Biochemist: The target is a bacterial HigB family toxin from a type II toxin-antitoxin system, with this sequence: MKVISKKPLKEFWLKNPETESQLKSWFKEVSKATWESPADIKQDYTKASILKGGRVVFNICGNRYRLIVEINFMRQWVFIRFIGTHKDYDKLDAQTI

The starting design is a 90-residue minibinder: DVDIDEDDLDVYYILHQILLSVADLLAASGESDTAASVAAAFDRLVAENPDARKLVQKYMKLKGVSEATAKKIVIKLYARLNNDDDDDDD

Here is the predicted structure of the unmutated complex.
Amino acid sequence: MKVISKKPLKEFWLKNPETESQLKSWFKEVSKATWESPADIKQDYTKASILKGGRVVFNICGNRYRLIVEINFMRQWVFIRFIGTHKDYDKLDAQTI
Amino acid sequence: DVDIDEDDLDVYYILHQILLSVADLLAASGESDTAASVAAAFDRLVAENPDARKLVQKYMKLKGVSEATAKKIVIKLYARLNNDDDDDDD
């Protein structure tokens, strides 16, 4: 899949160094993945939350951080919508941001 | 010479919504994903799709760029998405 873009992840892990390893691994794994449905995502990331409209919430560093993406399966595109702490995540609606 | 590396996720999300609208139009018309087809689809969306026009205008205002510059950015980013070779991995 094509992840759009790596830059927000890099900027986040520069400010939050404990996230660097898992965000790099996530980017590499998703870049190689060929997910065609939410079920394929749950196979690789069993704790991911599947939302409507191709949105998925990943846990980073256990439950400390959240990564929200929007996926277009036909195009194999993954758009990064949010990366932040679980505290910041709790203030937003992952479905509507 | 156009900069397609965005660090503002809200601005980048507007770009990705524009990209999806272009892709949907090209798929519906059976057009290939060439730079010329992307440019034409962009122009059709701005002319004919109020939601896409509003997204393009919002992007232009936030970045302080012309419609022509926004179109070049969309063409370049669309081409990058269809190419598996990332030119920057550092």

How does it sit?

Structural biologist: Its first helix lies across the target's strands. The binder's Tyr12, His16, Leu19 and Leu20 meet a surface that includes the target's Ile4, Trp77 and Phe79, while its Asp10 and Tyr13 reach charged residues nearby. Tyr78 and Leu81, from the binder's fourth helix, also touch Trp77. Every structure and outcome here is a computational prediction, not a measurement.

Biochemist: What does Asp7Lys do to the binder?

Structural biologist: Predicted binding is reduced. This loop aspartate lies against the target's Lys7 and near its Glu11. Lysine might suit the glutamate but could repel the target's lysine. That is only an inference, since the variant has no reliable pose.

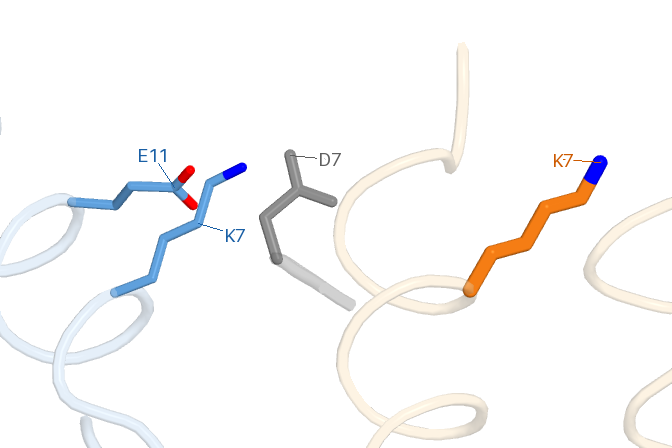
Asp7Lys laid onto the earlier pose near target Lys7 and Glu11, with the old side chain gray, the new one orange and target residues blue. Only one of the repeated predictions is pictured each time, with dashes for its possible hydrogen bonds; only those that persist from model to model count as bonds in the text.

Biochemist: And Tyr13Phe/Leu19Met, both in the first helix?

Structural biologist: The pair is computed to be unfavorable. Tyr13 hydrogen-bonds to the target's Arg55 and Glu70, which phenylalanine cannot do without a hydroxyl, and Leu19 rests on target Trp77. The variant's placement is uncertain, and either edit could be responsible.

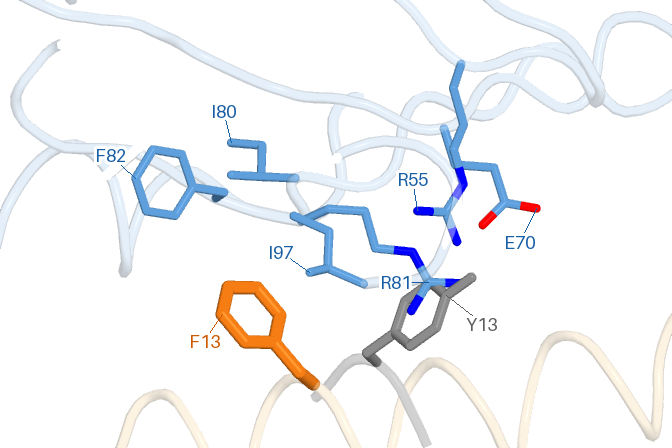
Tyr13Phe with target Arg55, Glu70 and Arg81.

Biochemist: What about Asp33Asn?

Structural biologist: The predicted effect is negative. The edit removes a charge from a binder loop, and no convincing pose emerges. Asp33 has no stable target contact in the starting design, so the contacts leave this unexplained.

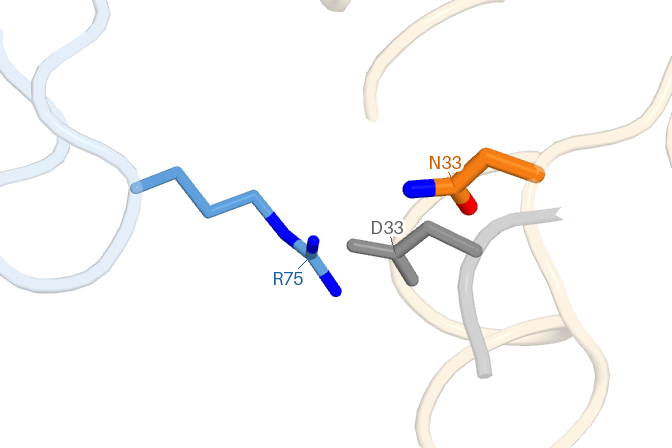
Asp33Asn with target Arg75.

Biochemist: How does Ala23Pro fare?

Structural biologist: It is predicted to be strongly deleterious. Ala23 nestles against the target's Arg75 and Trp77, and its backbone hydrogen-bonds to Arg75. Proline may distort the first helix and crowd this close approach, though the variant cannot be placed reliably.

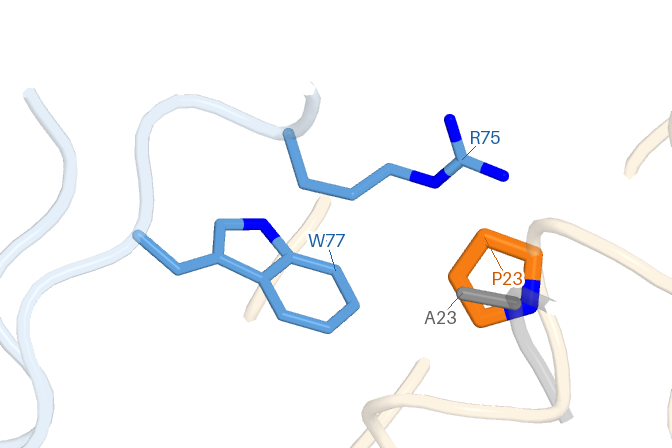
Ala23Pro with target Arg75 and Trp77.

Biochemist: And His16Phe?

Structural biologist: Predicted binding is improved. In the middle of the first helix, histidine touches the target's Glu70 and Phe79. Phenylalanine keeps both and adds Ile4 and Trp77, so a nonpolar ring seems to suit this largely hydrophobic patch better. The binder's Tyr12 and Tyr13 also reach Phe79 as Leu20 loses it, and its Asp7 forms a salt bridge with target Lys7. This becomes the working design.

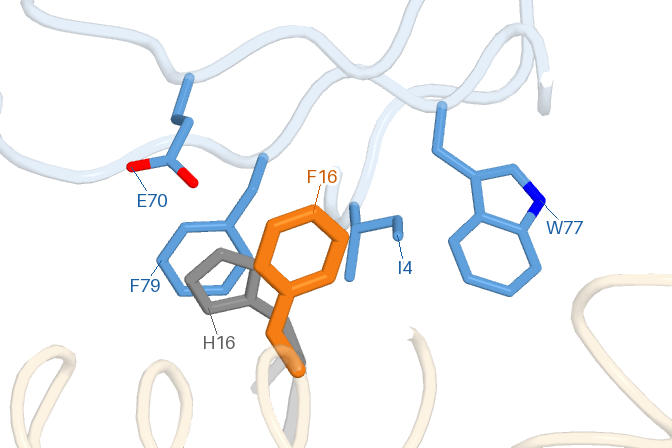
His16Phe with target Ile4, Glu70, Trp77 and Phe79.

Biochemist: What happens with Tyr78Phe, in the fourth helix?

Structural biologist: It is expected to enhance affinity, and is carried forward. Either ring lies against the target's Trp77, and the binder's Asp84 gains a salt bridge with target Lys2. Shedding a polar hydroxyl may help beside the tryptophan, but the ring's own contacts show no clear cause.

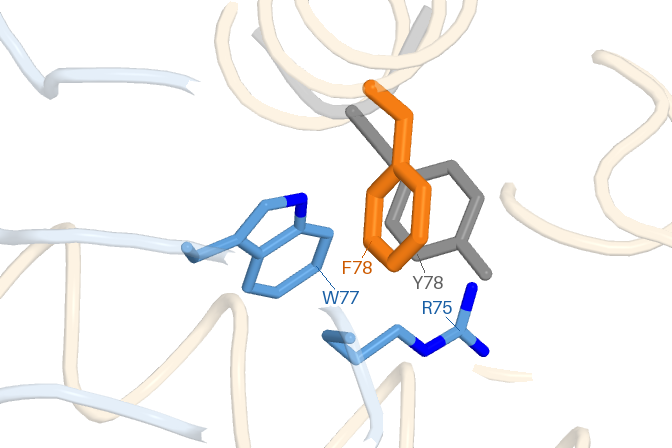
Tyr78Phe with target Arg75 and Trp77.

Biochemist: What about Asp7Arg/Tyr13Arg?

Structural biologist: Predicted binding is sharply reduced, with no dependable pose. One arginine replaces the salt-bridge partner of the target's Lys7. The other replaces a tyrosine that bonds to the target's Arg55 and Glu70 and leans on its Phe79 and Arg81. Both put positive charge near positive charge, a plausible cause, though their shares cannot be separated.

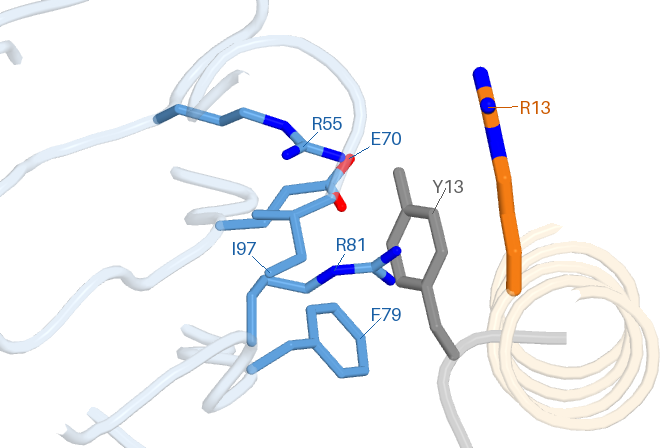
Tyr13Arg with target Arg55, Glu70, Phe79 and Arg81.

Biochemist: And Asp10Glu/Leu19Met/Asp33Tyr?

Structural biologist: Together they are computed to be highly unfavorable. In the working design, Asp10 pairs with the target's Arg81, Leu19 touches its Trp77, and Asp33 now pairs with its Arg75. Tyrosine cannot keep that last salt bridge, and methionine has appeared in an unfavorable variant before. With the pose unresolved, no single edit can be blamed.

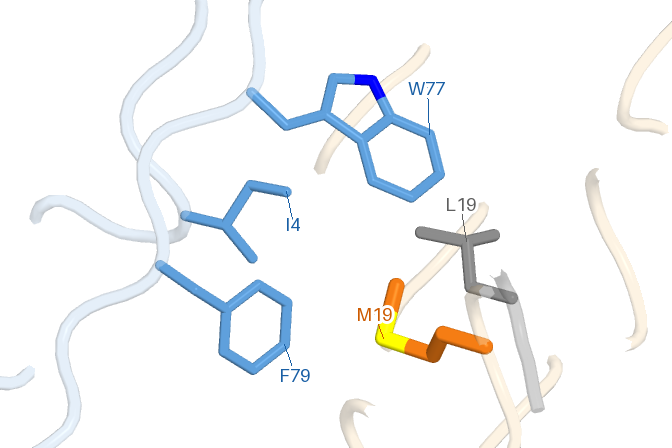
Leu19Met with target Ile4, Trp77 and Phe79.

Biochemist: What does Leu19Arg do alone?

Structural biologist: It is expected to reduce affinity greatly. Leucine offers the target's Trp77 a compact nonpolar surface, whereas arginine is long and charged. A poor fit there is a reasonable guess, but the variant settles into no clear pose.

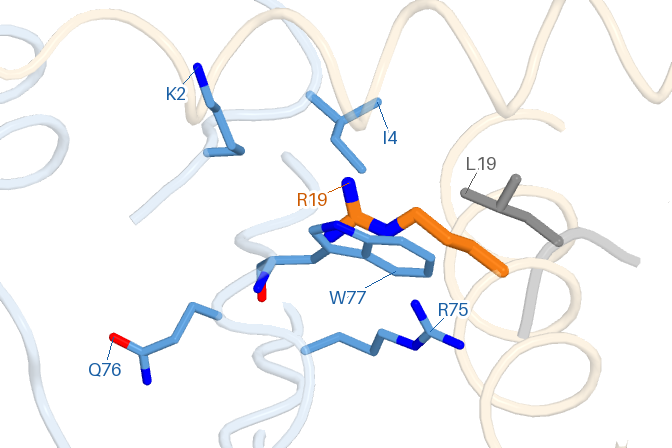
Leu19Arg laid onto the earlier pose near target Lys2, Ile4, Arg75 and Trp77.

Biochemist: And Ala23Gln?

Structural biologist: The predicted effect is strongly negative, again without a trustworthy pose. Glutamine is comfortable in helices, so helix breaking cannot readily explain both this and proline. More likely, alanine's spot against the target's Arg75 and Trp77 has little spare room.

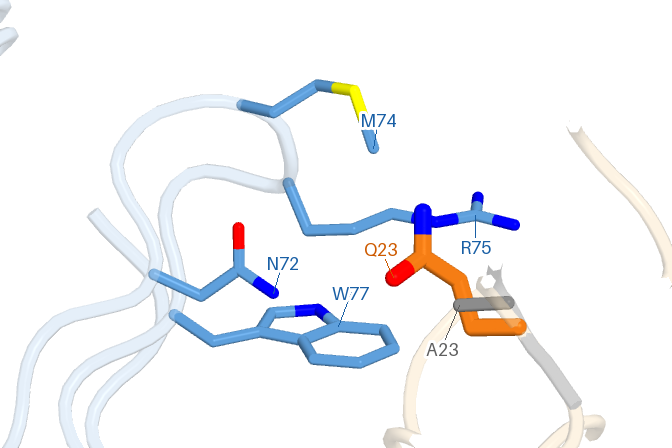
Ala23Gln with target Asn72, Met74, Arg75 and Trp77.

Biochemist: How about Asp7Thr/Leu9Met/Phe16Tyr?

Structural biologist: Predicted binding is essentially unchanged. Thr7 gives up the salt bridge but touches the target's Lys7 and Glu11. Met9 adds target Ile80 to leucine's contact with Pro8, and Tyr16 keeps the hydrophobic contacts while losing target Glu70. Gains and losses may cancel, but a negative charge at binder position 7 looks dispensable here. The working design stays as it is.

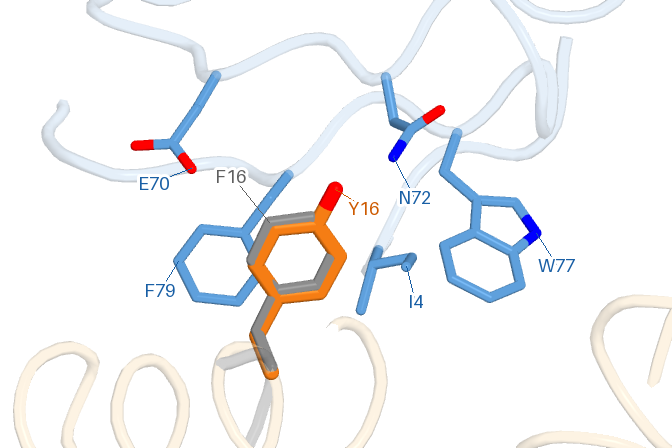
Phe16Tyr with target Ile4, Glu70, Trp77 and Phe79.

Biochemist: And Leu9Asn/Ala23Ser?

Structural biologist: The pair is predicted to be beneficial and joins the working design. Asn9 trades leucine's contact with target Pro8 for one with Phe79 and a hydrogen bond to the backbone of target Ile80. Ser23 hydrogen-bonds to the target's Arg75 while staying small, though it loses alanine's contact with Trp77. Both suit polar partners at the edges of the hydrophobic patch, but neither can be credited alone.

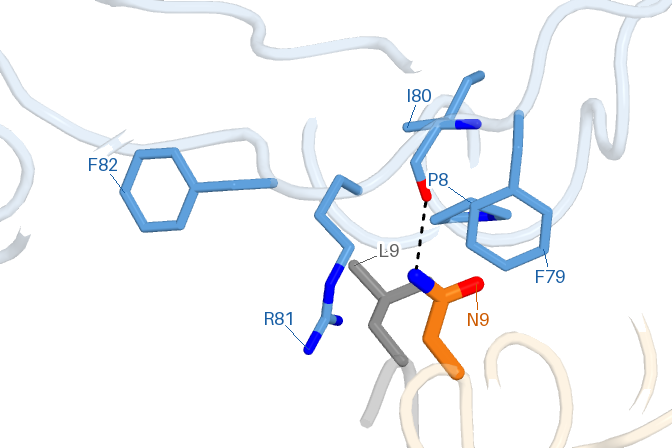
Leu9Asn with target Pro8, Phe79, Ile80 and Arg81.

Biochemist: What about Asp89Ser, in the binder's tail?

Structural biologist: It is predicted to be neutral and is not kept. Neither residue holds a steady target contact in these models, which fits the lack of effect.

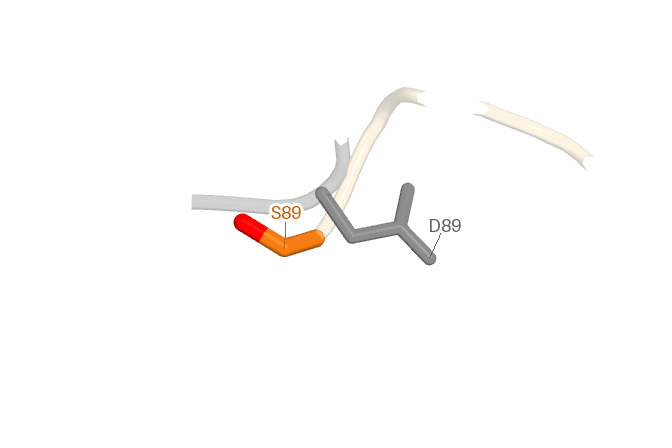
Asp89Ser, with no target residue close enough to draw.

Biochemist: And Tyr12Thr/Leu81Trp?

Structural biologist: Predicted binding hardly changes. Threonine keeps tyrosine's contact with the target's Phe79 but loses Ile4. Trp81 retains leucine's contacts with target Ile4 and Trp77, including a backbone hydrogen bond, but loses Lys2. The larger residue might offset the smaller, or both sites may be tolerant. Neither edit is retained.

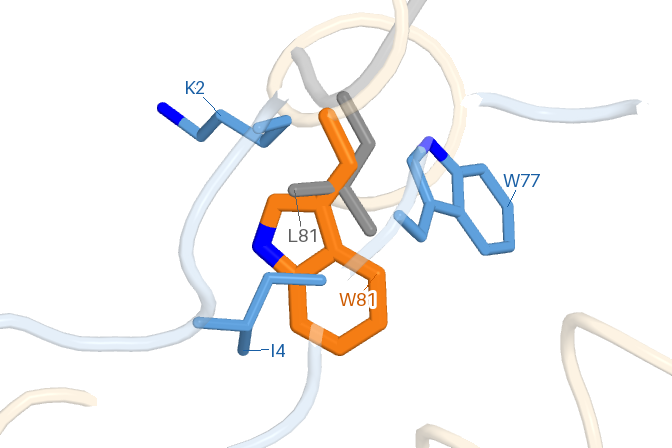
Leu81Trp with target Lys2, Ile4 and Trp77.

Biochemist: What does Lys58Thr do?

Structural biologist: The predicted effect is negligible, so the working design stands. This position in the binder's third helix has no lasting contact with the target before or after.

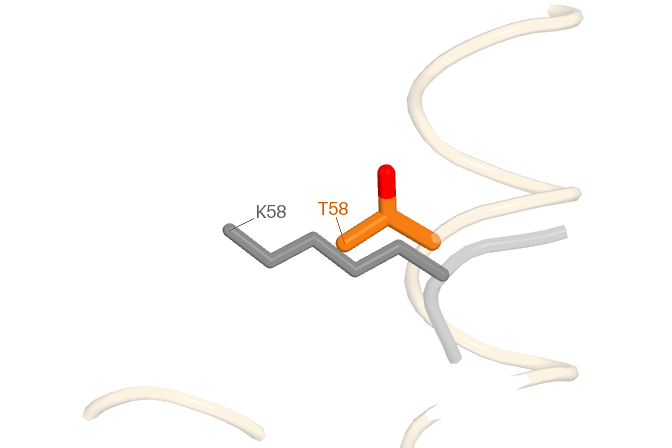
Lys58Thr, with no target residue near enough to show.

Biochemist: And Glu6Asp/Phe78Asp?

Structural biologist: Predicted binding is greatly reduced. Glu6 only grazes the target's Lys7, while Phe78 lies against its Arg75 and Trp77. Neither aspartate keeps a steady contact. The binder's Asn9 and Tyr12 also lose target Phe79, and Tyr13 loses its hydrogen bond to Arg55. Replacing a ring with a small charged group may unsettle the wider interface, although Glu6Asp could contribute.

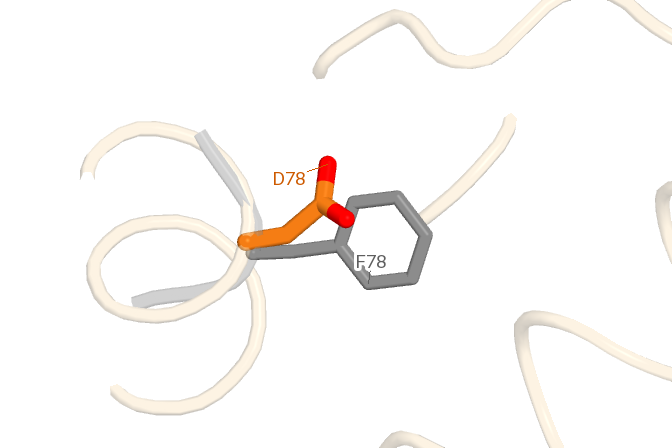
Phe78Asp with the old binder laid onto the new pose and no target residue close enough to draw.

Biochemist: What happens with Asp10Glu/Tyr12Phe/Asp33Leu?

Structural biologist: The combination is computed to be favorable and becomes the working design. Glu10 preserves the salt bridge to the target's Arg81, and Phe12 keeps the contacts with its Ile4 and Phe79. Leu33 exchanges a salt bridge with target Arg75 for nonpolar contact with Arg75 and Trp77. Elsewhere, the binder's Asn9 gains a hydrogen bond to target Arg81, and Glu6 one to target Ser5.

Covering more of the tryptophan may help, but no edit is isolated. Since asparagine and tyrosine at position 33 appear in unfavorable variants, simply removing that charge is unlikely to be the reason.

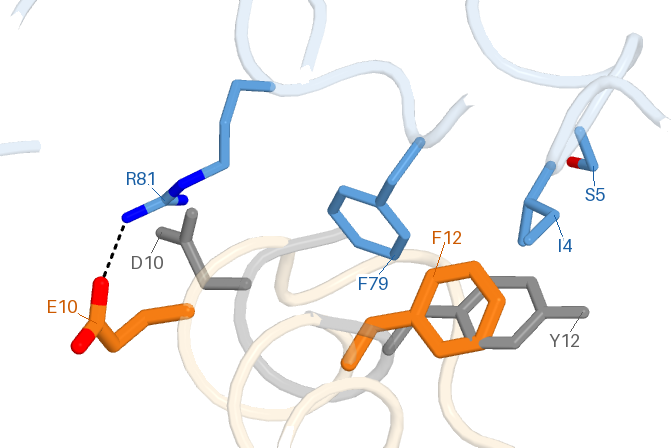
Tyr12Phe and Asp10Glu with target Ile4, Ser5, Phe79 and Arg81.

Biochemist: And Asp3Glu/Asp84Val?

Structural biologist: This pair is predicted to be neutral and is set aside. Neither loop aspartate has a steady target contact in the working design. Glu3 adds none, and Val84 merely brushes the target's Lys2.

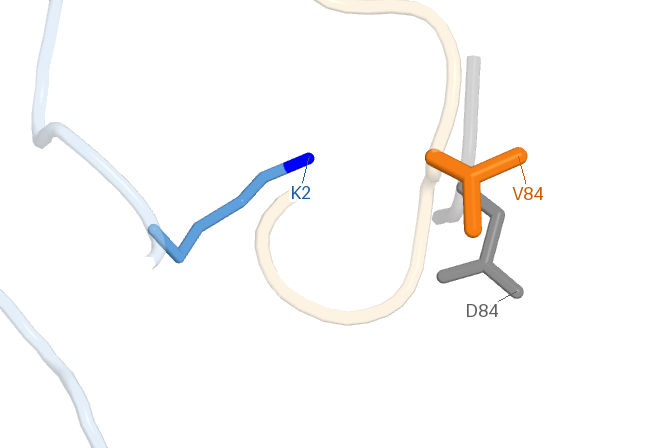
Asp84Val with target Lys2.

Biochemist: How about Glu6Asp/Ala27Lys?

Structural biologist: The predicted effect is markedly negative. The shorter Asp6 loses the hydrogen bond to target Ser5 and most of the contact with Lys7, and the binder's Asn9 lets go of target Arg81. Lys27 touches the target's Met74 as alanine does, but brings positive charge near Arg75. Glu6Asp appears in two strongly unfavorable variants, though never alone, so the cause remains open.

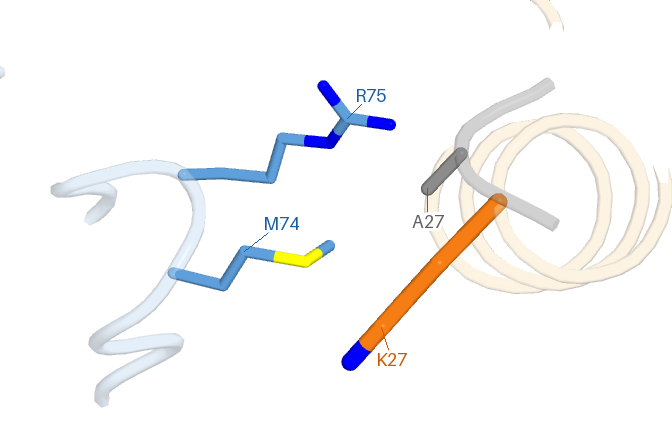
Ala27Lys with target Met74 and Arg75.

Biochemist: Which design is best overall?

Structural biologist: The one carrying Leu9Asn/Asp10Glu/Tyr12Phe/His16Phe/Ala23Ser/Asp33Leu/Tyr78Phe. Its predicted binding is greatly improved over the start, and its interface is modelled with confidence: DVDIDEDDNEVFYILFQILLSVSDLLAASGESLTAASVAAAFDRLVAENPDARKLVQKYMKLKGVSEATAKKIVIKLFARLNNDDDDDDD

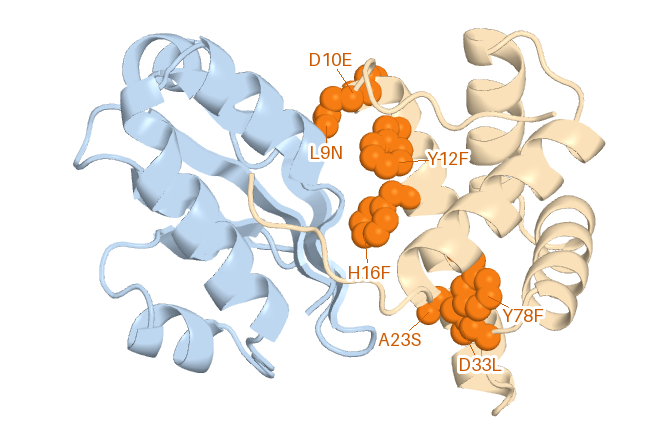
The whole final complex, with the target pale blue, the binder pale orange and side chains that differ from the start as orange spheres.

Biochemist: So what does this target want from a binder?

Structural biologist: The predictions favor nonpolar cover over the target's Ile4, Trp77 and Phe79. The binder supplies it with an aromatic ring at position 16, supported by Phe12 and leucines at 19, 20, 33 and 81. They also favor phenylalanine at binder position 78, although it has no steady target contact in the final model.

Around that patch, they favor matched polar partners: an acid at binder position 10 for the target's Arg81, Tyr13 for its Arg55 and Glu70, Asn9 for its Ile80 backbone and Arg81, and a small residue at 23, such as serine, beside its Arg75. Much of this polar pattern rests on combined edits, so individual contributions are uncertain.

The predictions argue against lysine at binder position 7, arginine at 19, proline or glutamine at 23, and asparagine at 33. On evidence from combinations only, they also discourage replacing Tyr13, shortening Glu6, and placing arginine at 7, methionine at 19, lysine at 27 or aspartate at 78.